# Changing a minibinder against ribosome maturation factor RimM

The target was RimM from Chloroflexota, a bacterial protein that helps the small ribosomal subunit mature. The modelled site spread across strands, loops and short helical stretches, mixing hydrophobic side chains with charged ones.

Target sequence, possibly a single domain: MSDKADLPEPKSTQSSQRGSVESSAEPHFLAVGRISRPHGVQGEVRVELLTDHPERFEWLEAIYVGEQNPRLVPIESVRHHQGVVLLKLAGYPSRTEAELLRGELLQVLEADAVPLAEDEYYLYRLIGVAVYTEDGKHLGRISEILETGANNVFVVEGEERQYLLPDIRDVVKEIDLESGRMTIHPMPGLLD

Starting minibinder, 93 residues: RRRYRRRRRRRDRRYRPNRELTREDALDFVEVAAEYLREKGYNFDFDKIMRRIEKAGIKLSPEELDQLLYAFQRKSPEEQEEKLDYFLRRLQQ

All structures and effects on binding here came from prediction, and none was measured. Each step changed the reference, meaning the best design so far, and was compared with it. The first reference was the starting design, which could not be placed reliably on the target. Changed residues always belong to the binder, and their contact partners to the target.

## Step 1: glutamate 63 to glutamine

Glu63 lay in the binder's fourth helix, its contacts unknown. Swapping its acid for an amide left predicted binding about the same, and the variant was not kept. Its placement remained uncertain.

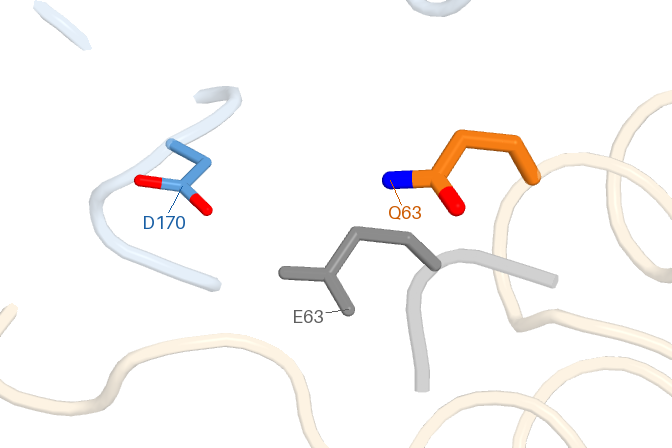
Glutamate 63 to glutamine near target Asp170, with the old side chain gray, the new one orange and target residues blue. Dashes in these pictures mark polar contacts in a single prediction; only those that persist from model to model count as bonds in the text.

## Step 2: arginine 14 to tyrosine

Arg14, in the loop after the binder's first helix, had no dependable contacts to read. Tyrosine was predicted to weaken binding and was dropped. The positive charge may have been useful, but neither design had a trustworthy pose to show it.

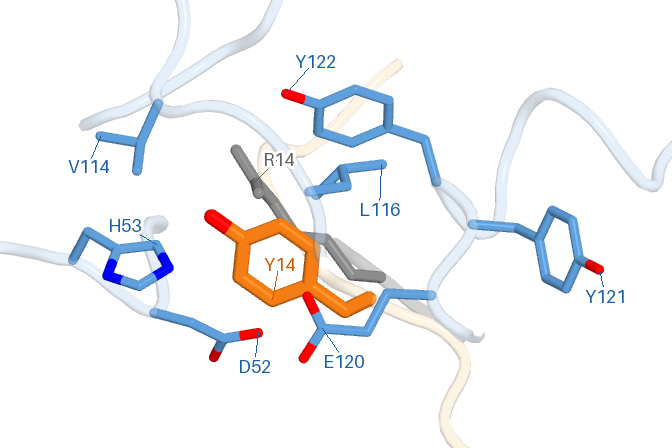
Arginine 14 to tyrosine, with target Asp52, His53, Glu120 and Tyr122.

## Step 3: aspartate 12 to asparagine

Asp12 sat in the same loop, also without known partners. Asparagine brought a predicted loss and was discarded. The pose stayed unresolved, but since the two side chains are nearly the same size, the missing negative charge was a plausible cause.

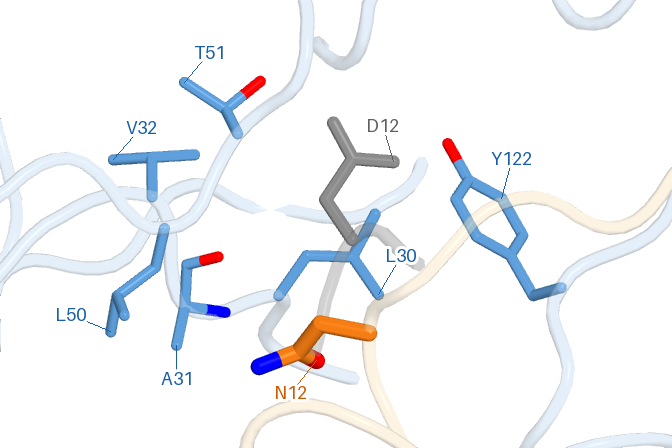
Aspartate 12 to asparagine, with target Leu30, Ala31, Thr51 and Tyr122.

## Step 4: tyrosine 15 to tryptophan

The partners of loop residue Tyr15 were likewise undefined. With tryptophan, predicted affinity hardly moved, so tyrosine stayed.

This variant did have a readable pose. Trp15 nestled among target Tyr121, Leu123, Leu126, Asp167 and Ile175, hydrogen bonding to Asp167 and, backbone to backbone, to Tyr121. The largely hydrophobic patch appeared to accept a bigger ring without rewarding it.

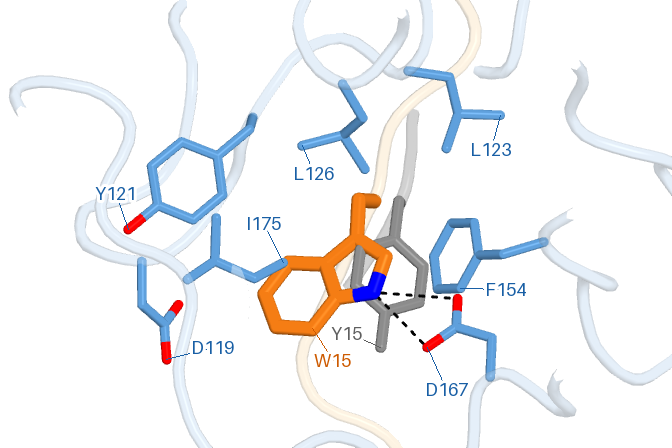
Tyrosine 15 to tryptophan, with target Tyr121, Leu123, Leu126, Asp167 and Ile175.

## Step 5: aspartate 12 to tyrosine

Asp12, still without assigned contacts, was replaced by a bulky aromatic residue. The predicted effect was negative, and aspartate remained. No reliable pose emerged, but tyrosine and asparagine had both removed the charge, suggesting that this position preferred an acid.

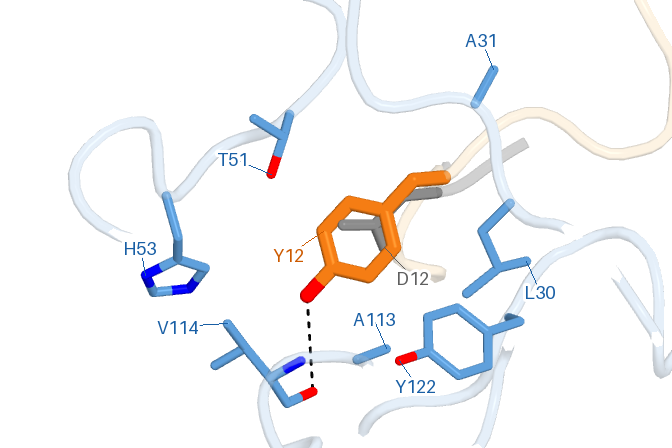
Aspartate 12 to tyrosine, with target Leu30, Thr51, His53 and Val114.

## Step 6: arginine 9 to glutamate and arginine 10 to proline

Both arginines lay early in the loop, with no established partners. Together the changes were predicted to be neutral, and the reference stood.

Glu9 formed a salt bridge with target Arg34 and touched Leu105, but also approached the like-charged Glu67. Pro10 rested against Tyr124 and made a backbone hydrogen bond with Ala31. Helpful and harmful effects may have cancelled.

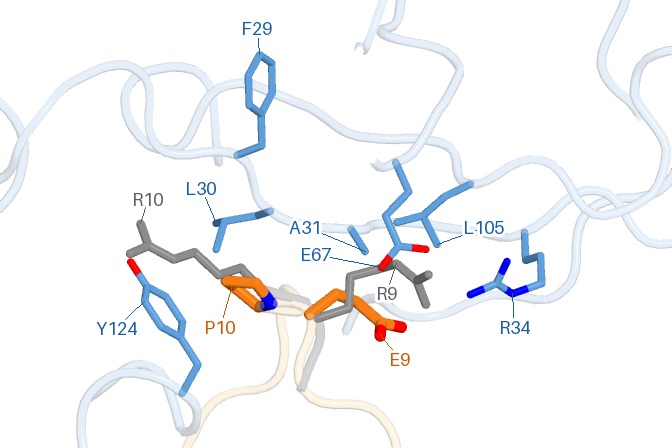
Arginine 9 to glutamate and arginine 10 to proline, with target Ala31, Arg34, Glu67, Leu105 and Tyr124.

## Step 7: arginine 13 to asparagine and aspartate 28 to glutamine

Neither Arg13 in the loop nor Asp28 in the second helix had known contacts. Turning both into amides gave no clear predicted gain or loss, and neither was retained. The variant's placement was too uncertain to say why.

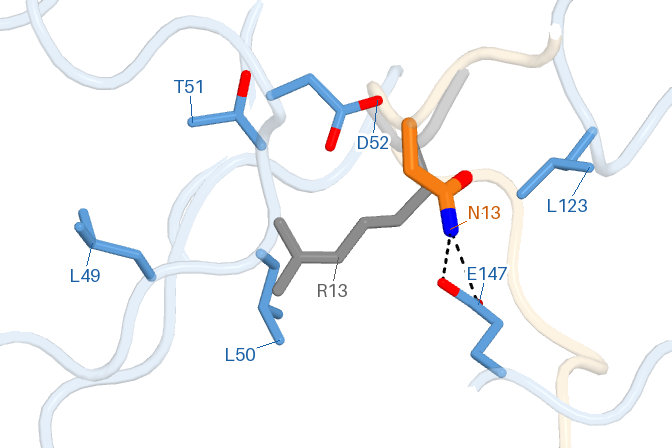
Arginine 13 to asparagine, with target Leu50, Asp52, Leu123 and Glu147.

## Step 8: arginine 74 to glutamine

Arg74 followed the fourth helix, and its partners were unknown. Glutamine was predicted to strengthen binding, and this design became the reference.

The binder now had a defined pose, with its second helix against the target around Val153 and Leu164. Gln74 itself made no consistent contact, so the contacts did not explain the gain. Removing a long cationic side chain may have relieved an unfavorable interaction.

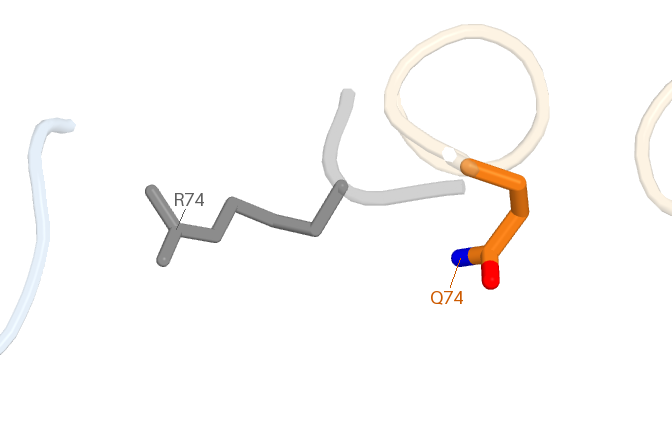
Arginine 74 to glutamine in superimposed binders, with no target residue near enough to draw.

## Step 9: phenylalanine 29 to histidine, tyrosine 36 to methionine, lysine 40 to arginine and glutamine 73 to lysine

In the second helix, Phe29 lay against target Val153, Leu164, Leu165 and Pro166. Tyr36 covered Glu144, Leu146, Val155 and Leu164 and hydrogen bonded to Glu144, which Lys40 only grazed. Loop residue Gln73 brushed Arg161.

Predicted affinity fell, and the set was rejected. The pose became uncertain again. Losing Tyr36's ring and hydroxyl, or putting lysine near Arg161, could have hurt, but no single change could be blamed.

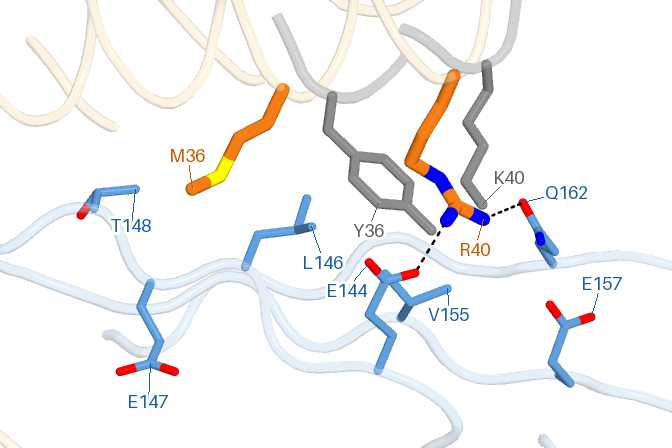
Tyrosine 36 to methionine and lysine 40 to arginine, with target Glu144, Leu146, Val155 and Gln162.

## Step 10: arginine 8 to lysine and alanine 33 to proline

Arg8, in the first helix, had no persistent partner, while Ala33, in the second, just reached target Leu164. The pair produced a predicted loss and was set aside. The binder could no longer be placed reliably. Proline was the likelier cause, since it lacks the backbone NH that a helix needs, though it was not tested alone.

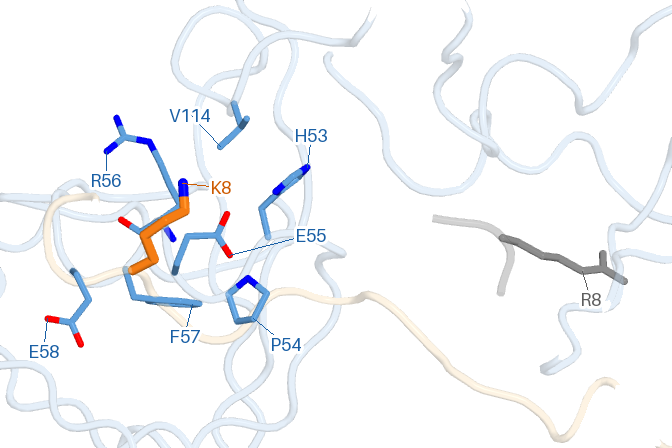
Arginine 8 to lysine, overlaid on the reference pose, with target His53, Glu55, Arg56 and Glu58.

## Step 11: tyrosine 4 to serine

Tyr4, in the first helix, leaned on target Leu146. Serine was predicted to weaken binding, so tyrosine was kept. The variant had no settled pose, perhaps because a small polar side chain could not cover the leucine as the ring had.

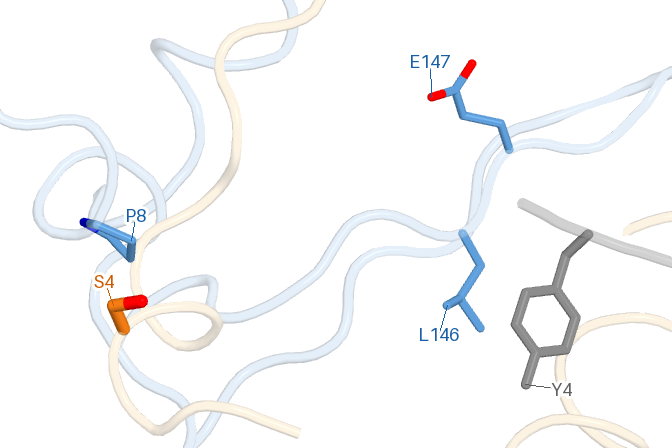
Tyrosine 4 to serine, overlaid on the reference pose, with target Pro8, Leu146 and Glu147.

## Step 12: phenylalanine 29 to arginine

Phe29 occupied the hydrophobic surface of target Val153, Leu164, Leu165 and Pro166. Arginine gave a large predicted gain and entered the reference.

Arg29 kept Val153 and Pro166, left the leucines and reached Asn151. Its hydrocarbon stem probably preserved some packing while its charged tip suited the polar edge of the patch, a reach that histidine lacked in step 9.

The wider interface shifted too. Binder Lys40 gained a salt bridge with target Glu144, and binder Tyr70 met Met187 and Leu190. Binder Arg5 lost its backbone hydrogen bond with Glu147, Arg6 its salt bridge with Glu144, and Tyr15 its contact with Leu123. The gain may partly have reflected this reseating.

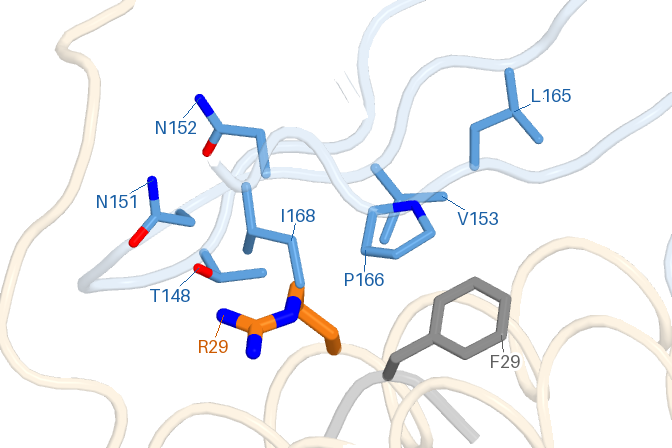
Phenylalanine 29 to arginine, with target Asn151, Val153, Leu165 and Pro166.

## Step 13: arginine 9 to glutamate and tyrosine 70 to isoleucine

Arg9 touched target Leu105 and formed a salt bridge with Glu67, but sat close to the like-charged Arg34. Tyr70, in the fourth helix, contacted Leu165, Met187, Gly189 and Leu190. Predicted affinity rose, and both changes were carried forward.

Glu9 reversed the charge pattern, pairing with Arg34 while lying near Glu67, and touched Ala31 and Leu105. Ile70 fitted against Pro166, Met187 and Leu190, a nonpolar cluster that plausibly suited a compact aliphatic residue. Binder Asp66 reached Ile168, and binder Gln74 and Lys75 hydrogen bonded to the backbones of Gln162 and Asp192, while Lys40's salt bridge disappeared. Glu9 had been part of a neutral pair in step 6, but that different background left the credit unresolved.

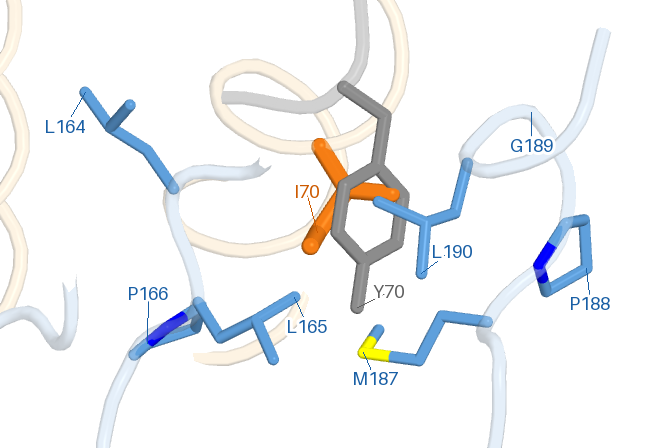
Tyrosine 70 to isoleucine, with target Leu165, Pro166, Met187 and Leu190.

## Step 14: glutamate 63 to glutamine

In the current reference, Glu63 made only glancing contact with target Asp170. The predicted effect of glutamine was again negligible, and it was not adopted. Gln63 was equally peripheral, which probably made its charge unimportant. Binder Lys75 lost its hydrogen bond to Asp192 and approached the like-charged Arg161.

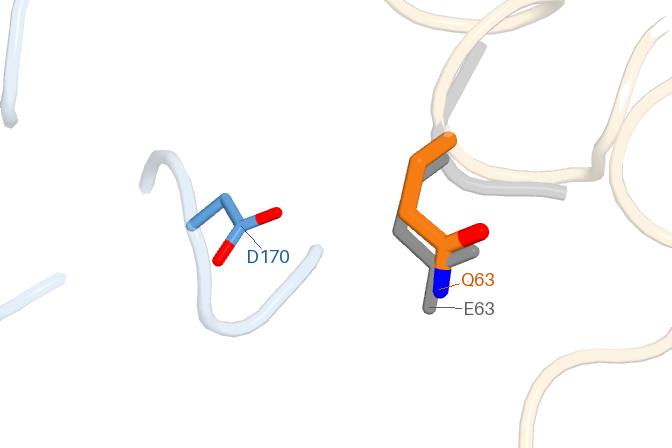
Glutamate 63 to glutamine, with target Asp170.

## Step 15: arginine 5 to methionine, aspartate 12 to glutamate, leucine 60 to proline and alanine 71 to glutamate

Arg5 in the first helix and Leu60 in a loop had no lasting contacts, and Ala71 in the fourth helix skimmed target Pro188 and Gly189. Asp12 touched Leu30 and Thr51, hydrogen bonded to Thr51, and made backbone hydrogen bonds with Ala31, Leu50 and Asp52. The combination was predicted to strengthen binding and became the reference.

Met5 and Pro60 also lacked steady partners, and Glu71 only brushed Pro188. Glu12 gave up the Leu50 bond but added a salt bridge with Arg56, a hydrogen bond to Val114's backbone, and packing with Val32, His53, Val114 and Tyr122. Keeping the charge while extending its reach was a likely benefit, consistent with steps 3 and 5, though this change was not isolated.

Binder Arg13 moved against target Asp52, losing its Thr51 hydrogen bond and Leu123 packing. Binder Arg14 traded His53 for a salt bridge with Asp52, and binder Asp28 met Thr148.

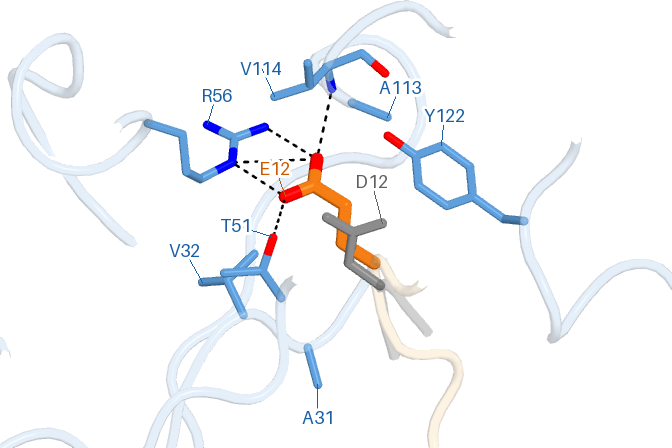
Aspartate 12 to glutamate, with target Val32, Thr51, Arg56, Val114 and Tyr122.

## The resulting design

The best design came from step 15, with a confidently modelled interface and a large predicted gain over the start. It carried Met5, Glu9, Glu12, Arg29, Pro60, Ile70, Glu71 and Gln74.

Final sequence: RRRYMRRRERRERRYRPNRELTREDALDRVEVAAEYLREKGYNFDFDKIMRRIEKAGIKPSPEELDQLLIEFQQKSPEEQEEKLDYFLRRLQQ

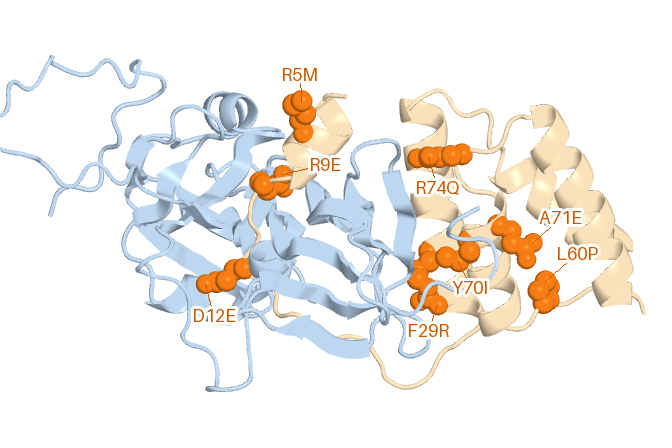
The final complex, with the target pale blue, the binder pale orange and side chains that differ from the start as orange spheres.

## What RimM wants from a binder

The predictions favored an extended binder loop making backbone hydrogen bonds with target Ala31, Asp52, Tyr121 and Leu123. Along it, they favored an acid at position 12, with glutamate reaching target Arg56, and arginine at 14 facing Asp52 and Glu120. Position 15 accepted either tyrosine or tryptophan in the patch around Leu123, Leu126 and Ile175. Position 9 lay between opposite charges, with no clear preference of its own.

On the helices, the predictions favored arginine over phenylalanine at 29, the clearest single gain, and tyrosine at 4 against target Leu146. The best design also placed Tyr36 over Leu146, Val155 and Leu164, and Ile70 against Pro166, Met187 and Leu190, though neither was tested alone. Just beyond the fourth helix, glutamine was preferred to arginine at 74.

The predictions argued against neutralizing position 12, putting tyrosine at 14, shrinking Tyr4 to serine and, less certainly, placing proline within the second helix. Removing the charge at peripheral position 63 offered no predicted benefit.